# Designing a minibinder for an SRPBCC domain-containing protein

The target is an SRPBCC domain-containing protein from Actinomycetes, possibly a single domain of it: MAEDLLSVSTVVEATPAAVWRVLTDGRSAWWPGMLFEPEVGACLTETWEEDGETLRATGTVVGSDALRRLDFVWSEPHWHGTLAVSIRLASVGSGTEVTVIEQGFTSIDAPSTLLAEHVAGWRFHLDRLVQALRNPNRIPD

The starting binder has 81 residues: MSERELEELIEERLRKFLGAEDLLSVIYFLARRGPSPKEIAAFLLSQIGEDIEDPELRRRLEERFEEIVKEALERRKEEAQ

In silico complex, binder last:
């Protein structure tokens, strides 16, 4: 049985505006390979190197509601379609809950490990985002 | 805490964090996308050691995680040859 959807979240002691800024204008500090403008219709690319080759995921921003939600779809060459990602911000006390939902794994006939790998990947990226918010004047290591 | 107790803590915490996931698959996925063994080790500590406040224990865990990551990546390279 393959699951179609993942959801990971974290709470950070920062305003939704500060989180949005780091997610959009400040993204290069914690996710340097991911490039897009936060506007519906904008092209999205993520690049990385693997064994000397440059690999790329490509996609499109499909939703951008400042301070609340960023949505995109993306794909890698070996997937049989796209995965849909929604990054959602919600105020919680004096902080913000950042939730990432990614879905479509059964539709792309994903390898059995892909969903778990993406859970780990999103947790990694969220941890880096939190670090960037705690040290806004520093480059994340 | 003894070295044996440290290894047992690591195994217990990582199993709960990973659930049904395979630790090696997670390490390989992250490493091939750019993060260094040190960055992966720091990430693992952040996921399973948030409640550990003792600075020396945190340092030992991070060092041990880095060793585990490096050993996994070396094993991967050897198996690929």
């Amino acid at each position: 049985m393959a699951e179609d959807l993942l959801s990971v979240s974290t709470v950070v002691e920062a305003t939704p505006a500060a989180v949005w800024r780091v997610l959009t204008d400040g993204r290069s500090a914690w996710w340097p390979g991911m490039l897009f403008e936060p506007e519906v219709g904008a092209c999205l690319t993520e690049t990385w190197e693997e064994d000397g080759e440059t690999l790329r995921a490509t996609g499109t921003v499909v939703g951008s509601d400042a301070l609340r939600r960023l949505d995109f779809v993306w794909s890698e060459p070996h997937w049989h379609g796209t995965l849909a990602v929604s990054i959602r911000l919600a105020s919680v006390g004096s902080g913000t809950e950042v939730t990432v939902i990614e879905q479509g794994f059964t539709s792309i006939d994903a390898p059995s490990t892909l969903l778990a790998e993406h859970v780990a990947g999103w947790r990694f990226h969220l941890d880096r985002l939190v670090q960037a918010l705690r040290n806004p004047n520093r480059i994340p290591d | 805490m003894s070295e044996r107790e440290l290894e047992e803590l690591i195994e217990e915490r990582l199993r709960k964090f990973l659930g049904a996931e395979d630790l090696l698959s997670v390490i390989y996925f992250l490493a091939r996308r750019g993060p260094s063994p040190k960055e992966i080790a720091a990430f693992l500590l952040s996921q399973i050691g948030e409640d550990i406040e003792d600075p020396e224990l945190r340092r030992r865990l991070e060092e041990r995680f880095e060793e585990i990551v490096k050993e996994a990546l070396e094993r991967r390279k050897e198996e690929a040859q």

The site is largely a helical stretch of the target from T113 to Q131, joined by strand residues E46, W48, E49 and E50 and loop residue E76. The binder faces it mainly with helices 2 and 3.

All structures and binding changes here are computed, not measured. Each step mutates the parent, meaning the best design so far, and is compared with it. Mutations always refer to the binder.

## Step 1: F29Y

Problem: Does F29Y make the binder bind the target better?

Solution: Yes, predicted binding goes up. In helix 2, tyrosine lies against target E117 and H118 just as phenylalanine does. Its hydroxyl may suit these polar neighbours, though no new hydrogen bond appears. Y29 is carried forward.

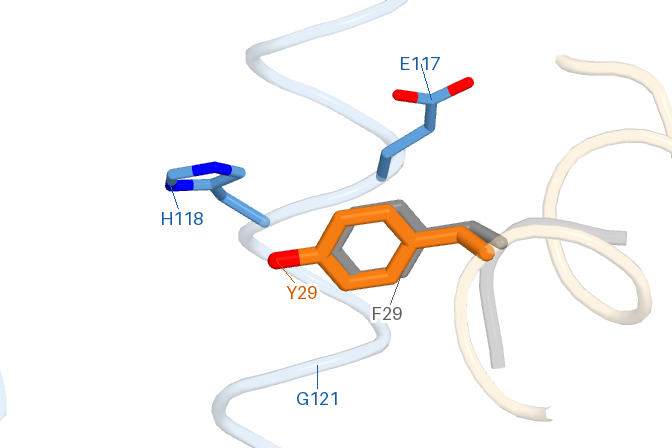
F29Y near target E117, H118 and G121, with the old side chain gray, the new one orange and target residues blue. These views use one predicted model apiece and draw its polar contacts as dashes; some don't hold up in repeat predictions, and the text doesn't count them.

## Step 2: R32N

Problem: What does R32N do to affinity for the target?

Solution: Nothing meaningful; predicted affinity holds steady. This helix 2 position trades a salt bridge with target E50 for a hydrogen bond to it and packing against target W48. Binder R76 also loses its bridge to E50. The new contacts may offset the losses. The parent keeps R32.

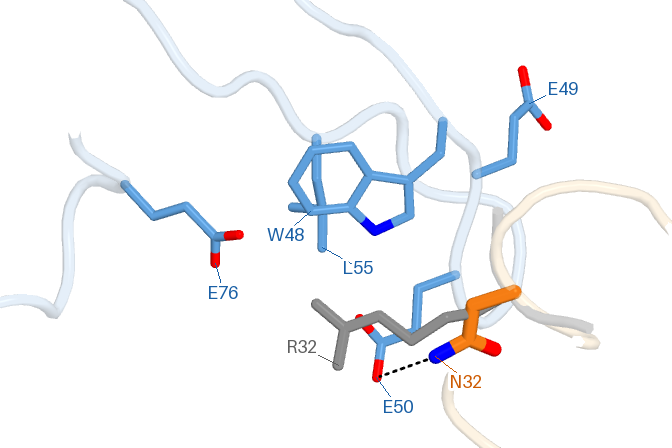
R32N with target W48, E49, E50, L55 and E76.

## Step 3: F17L and L30F

Problem: Could F17L with L30F boost binding?

Solution: No, predicted binding drops sharply. In the parent, F17 in helix 1 rests on target R123, and L30 in helix 2 on target F124. The variant cannot be placed reliably on the target, and this step cannot separate the two mutations. Both are dropped.

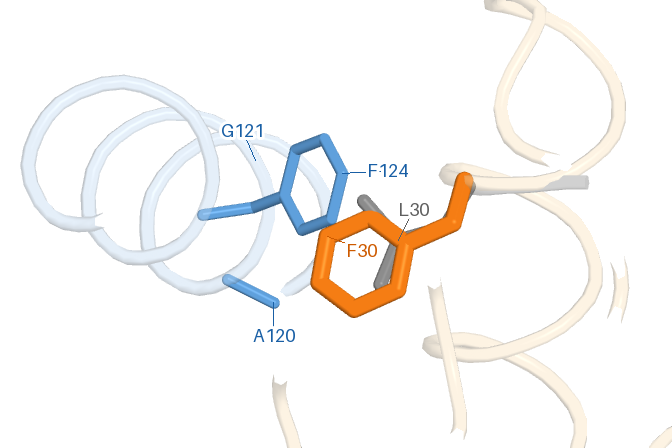
L30F with target A120, G121 and F124.

## Step 4: E39Y

Problem: Does E39Y improve binding?

Solution: No, the binder is predicted to bind worse. E39 in helix 3 forms a salt bridge with target R128 and touches target D141. The variant's placement is uncertain, but neutral tyrosine cannot supply that charge pairing, which may explain the loss. E39 stays.

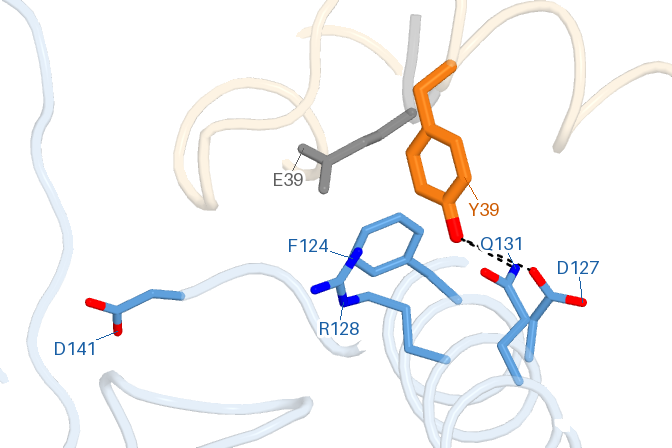
E39Y with target F124, D127, R128, Q131 and D141.

## Step 5: F43I and S46T

Problem: What do F43I and S46T together do to affinity?

Solution: They lower it in the prediction. In helix 3, I43 keeps the packing on target R123 and F124 and adds A120. T46 loses serine's hydrogen bond to target D127 and only grazes R123. Binder F17 leaves R123, while binder L30 moves from F124 to A120. Either mutation could be responsible, and neither is kept.

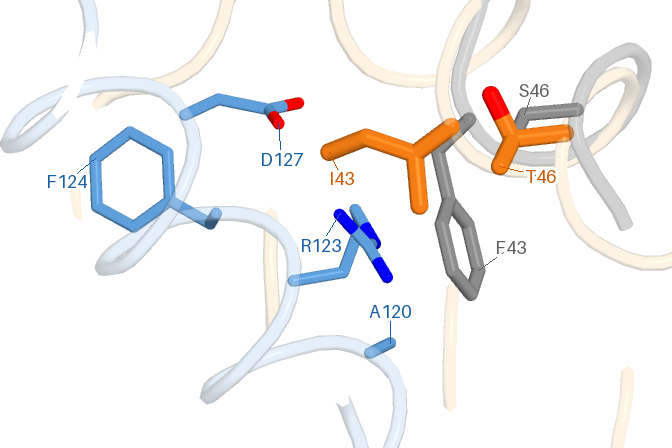
F43I and S46T with target A120, R123, F124 and D127, the old binder laid onto the new pose.

## Step 6: F43L

Problem: Could F43L alone strengthen binding?

Solution: No, it likely weakens it, as modelled. Leucine touches target A120, R123 and F124, and binder D22 and V26 reach target A116. However, binder F17 again leaves R123, L30 leaves F124, and R76 loses its bridge to target E50. The flat phenyl ring may seat the surrounding interface better than a branched chain. F43 stays.

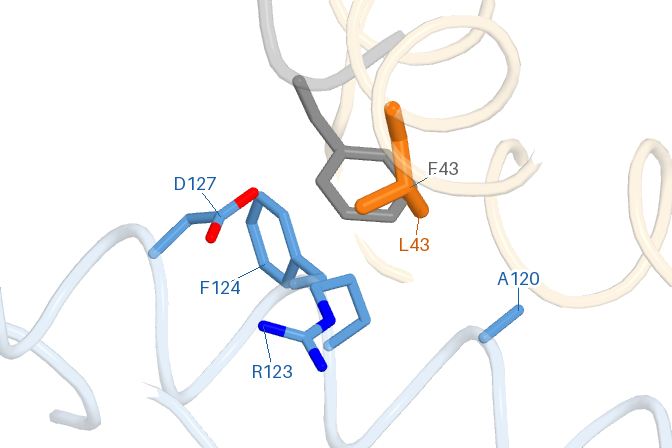
F43L with target A120, R123, F124 and D127.

## Step 7: F43K

Problem: Does F43K make the binder bind better?

Solution: No, predicted binding is far worse, and no dependable binding arrangement emerges. Lysine replaces the ring that lies on target R123 and F124 with a flexible, positive chain, plausibly a poor neighbour for arginine. It is discarded.

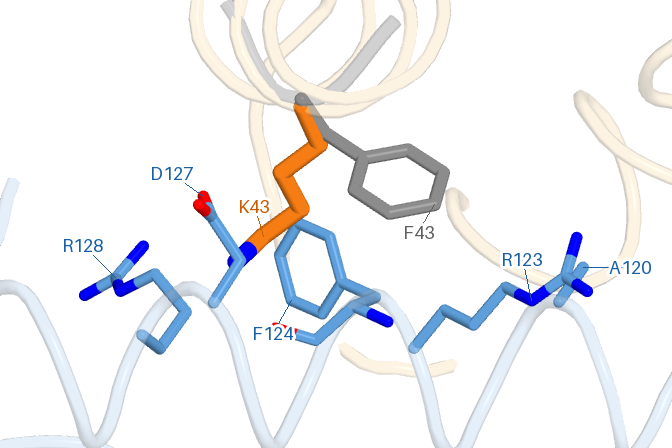
F43K with target A120, R123, F124, D127 and R128, the variant laid onto the parent's pose.

## Step 8: L30Q

Problem: What does L30Q do to affinity?

Solution: It greatly lowers predicted affinity. Leucine offers target F124 a nonpolar surface, whereas glutamine brings an amide that is costly to bury. That explanation is tentative, since the variant has no trustworthy modelled position. L30 stays.

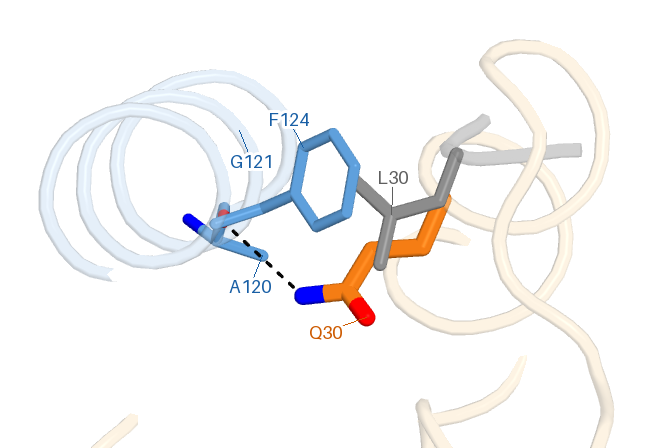
L30Q with target A120, G121 and F124.

## Step 9: S46R

Problem: Could S46R boost binding?

Solution: Yes, the prediction says it likely does. Serine's hydrogen bond to target D127 becomes a salt bridge, and the longer arginine also lies against target Q131. The charge pairing seems to outweigh the loss of binder Y29's contact with target H118 and binder R76's bridge to target E50. R46 joins the parent.

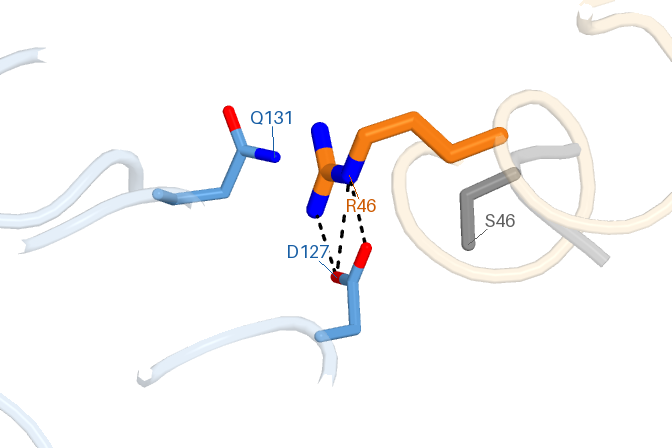
S46R with target D127 and Q131.

## Step 10: V26G

Problem: Does V26G improve binding?

Solution: Yes, predicted binding rises. Valine in helix 2 presses on target A120, while glycine only brushes A116, E117 and A120. Binder L18 now meets target A120, binder S25 meets T113, and binder Y29 meets G121. Binder R46 packs less against target D127 but keeps its salt bridge. Glycine usually destabilizes helices, yet here removing a side chain may let the surfaces settle closer. G26 is kept.

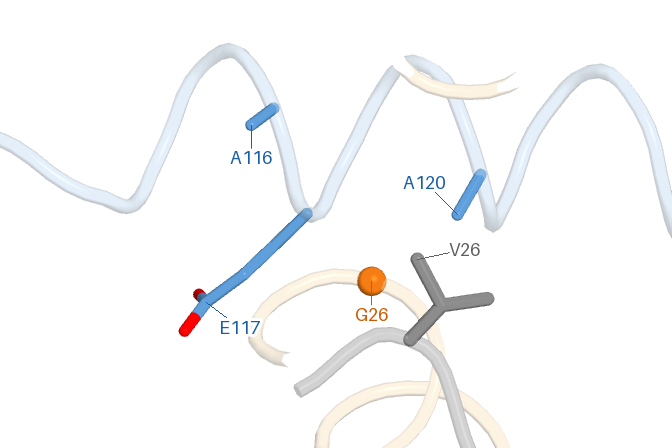
V26G with target A116, E117 and A120.

## Step 11: R32Q

Problem: What does R32Q do to affinity?

Solution: It lowers predicted affinity. Glutamine still touches target E50 but loses the salt bridge. Asparagine lost it too at no clear cost, on an earlier parent, so the difference may be that glutamine gains neither the hydrogen bond nor the contact with target W48. R32 stays.

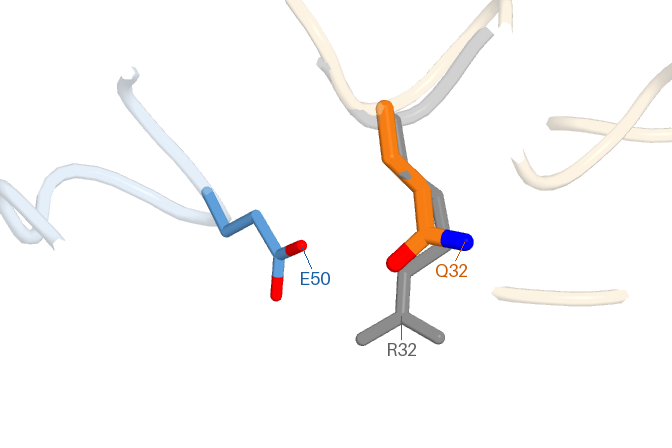
R32Q with target E50.

## Step 12: L30S

Problem: Could L30S strengthen binding?

Solution: No, modelled binding falls steeply. Leucine now sits against target A120 and F124, whereas serine scarcely reaches them or G121. It probably leaves a nonpolar space unfilled, despite a new contact between binder D22 and target A116. L30 stays.

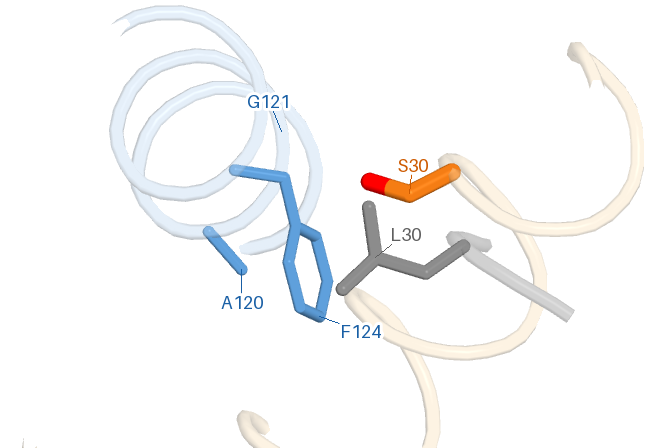
L30S with target A120, G121 and F124.

## Step 13: F43W and R46D

Problem: Do F43W and R46D together improve binding?

Solution: No, predicted binding is far worse. W43 keeps target R123 and F124, gaining A120 but losing D127. D46 replaces the salt bridge with a negative charge beside target D127. Binder Q47 loses its hydrogen bond to D127, and binder L18 leaves A120. Repulsion is a plausible cause, but tryptophan's bulk may also contribute. Both are dropped.

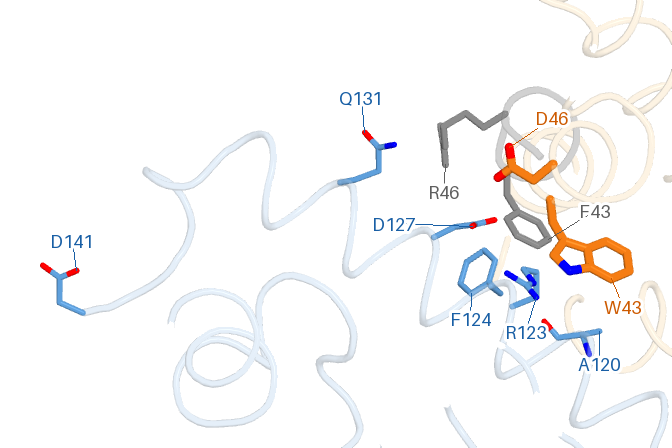
F43W and R46D with target A120, R123, F124, D127, Q131 and D141.

## Step 14: L30F

Problem: What does L30F alone do to affinity?

Solution: It sharply lowers predicted affinity. The ring still contacts target A120 and F124, but binder L18 parts from A120 and binder S25 from target T113. The larger side chain may prop the surfaces apart, which could also explain step 3. L30 stays.

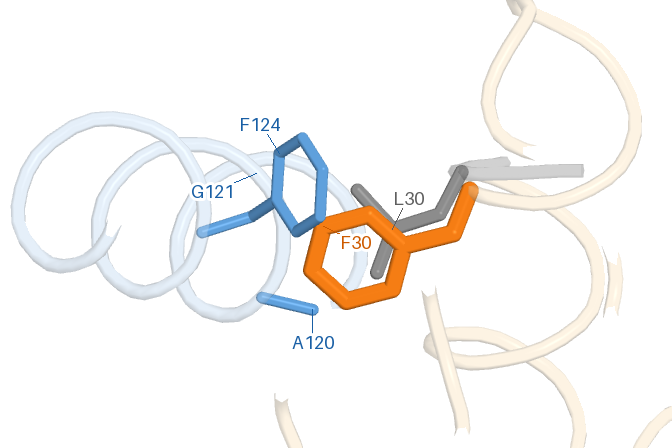
L30F with target A120, G121 and F124.

## Step 15: F17L and G49A

Problem: Could F17L with G49A boost binding?

Solution: Yes, the pair is predicted to boost it. L17 rests on target R123 as F17 does, and loop position 49 has no lasting target contact before or after. The contacts do not explain the gain, and neither mutation can be credited alone. Both are carried forward.

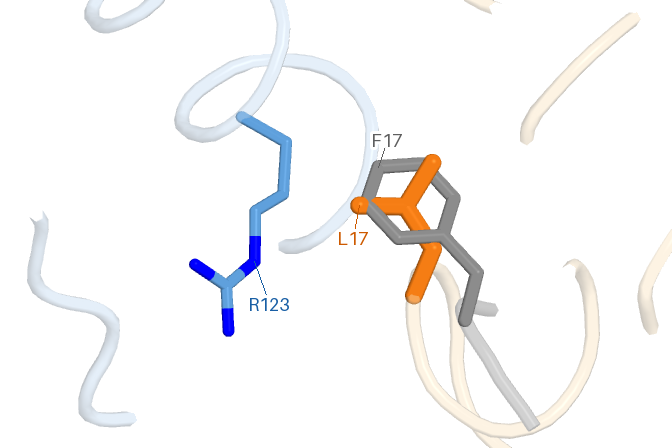
F17L with target R123.

## Step 16: P35I

Problem: Does P35I make the binder bind better?

Solution: No, it is expected to bind worse. Both residues touch target F124 from the loop between helices 2 and 3, so the contacts show no cause. Proline's constrained backbone may help hold that loop in shape. P35 stays.

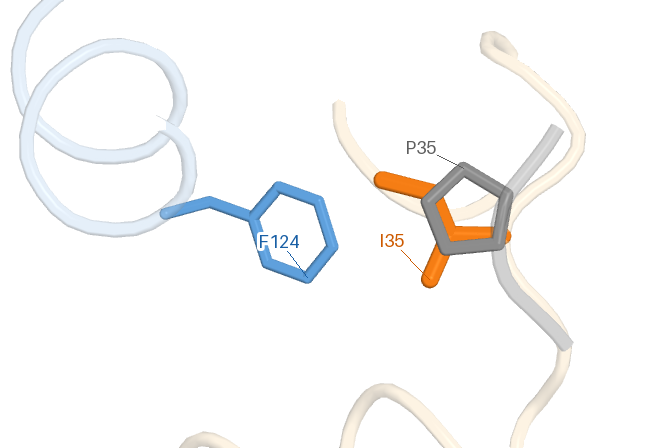
P35I with target F124.

## Step 17: L30Y

Problem: What does L30Y do to affinity?

Solution: It lowers predicted affinity by a wide margin. Tyrosine contacts target A120 and F124, but the binder shifts, with its L18 leaving A120 and its Y29 leaving target H118. Like phenylalanine, it seems too bulky for this space. L30 stays.

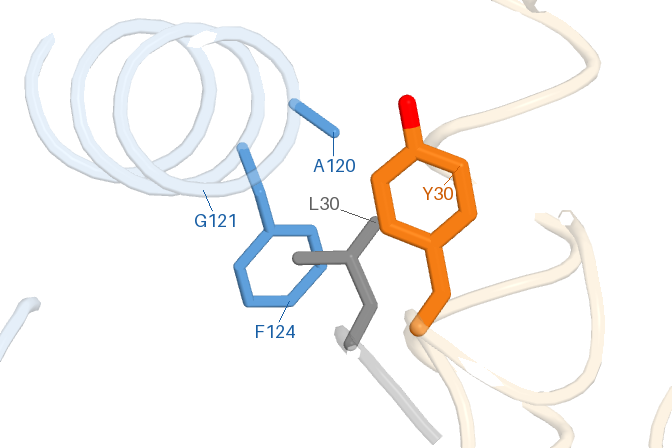
L30Y with target A120, G121 and F124.

## The resulting design

The best design is that of step 15, carrying F17L, V26G, F29Y, S46R and G49A. Its modelled interface is confident, and its predicted binding is far better than the starting binder's.

Its sequence is: MSERELEELIEERLRKLLGAEDLLSGIYYLARRGPSPKEIAAFLLRQIAEDIEDPELRRRLEERFEEIVKEALERRKEEAQ

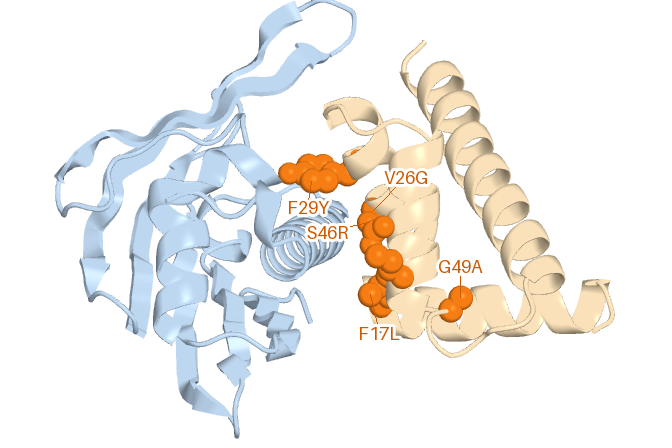
The final complex, with the target pale blue, the binder pale orange and side chains that differ from the start as orange spheres.

## What this target wants

The predictions favor closely fitted nonpolar packing around target A120, R123 and F124. Binder position 30 wants leucine, and both polar and aromatic replacements fare far worse. Position 43 prefers phenylalanine to leucine and especially to lysine, and position 35 prefers proline to isoleucine. Along the same target helix, glycine is favored over valine at binder position 26, and tyrosine over phenylalanine at 29. Binder L17 and L18 also pack here, though L17 is favored only as a pair with A49.

Around that patch, the predictions favor complementary charges. Binder R46 pairs with target D127, alongside a hydrogen bond from binder Q47. Binder R32 pairs with target E50 and E117; asparagine does about as well there, and glutamine worse. Binder R33 bridges target E46 and E76 and lies against W48, but is never varied. Binder position 39 prefers glutamate to tyrosine, although its bridge to target R128 is not among the final design's main contacts.

The predictions argue against crowding or underfilling the space beside target A120 and F124, against putting polar or charged groups into it and, more tentatively, against facing target D127 with another acid.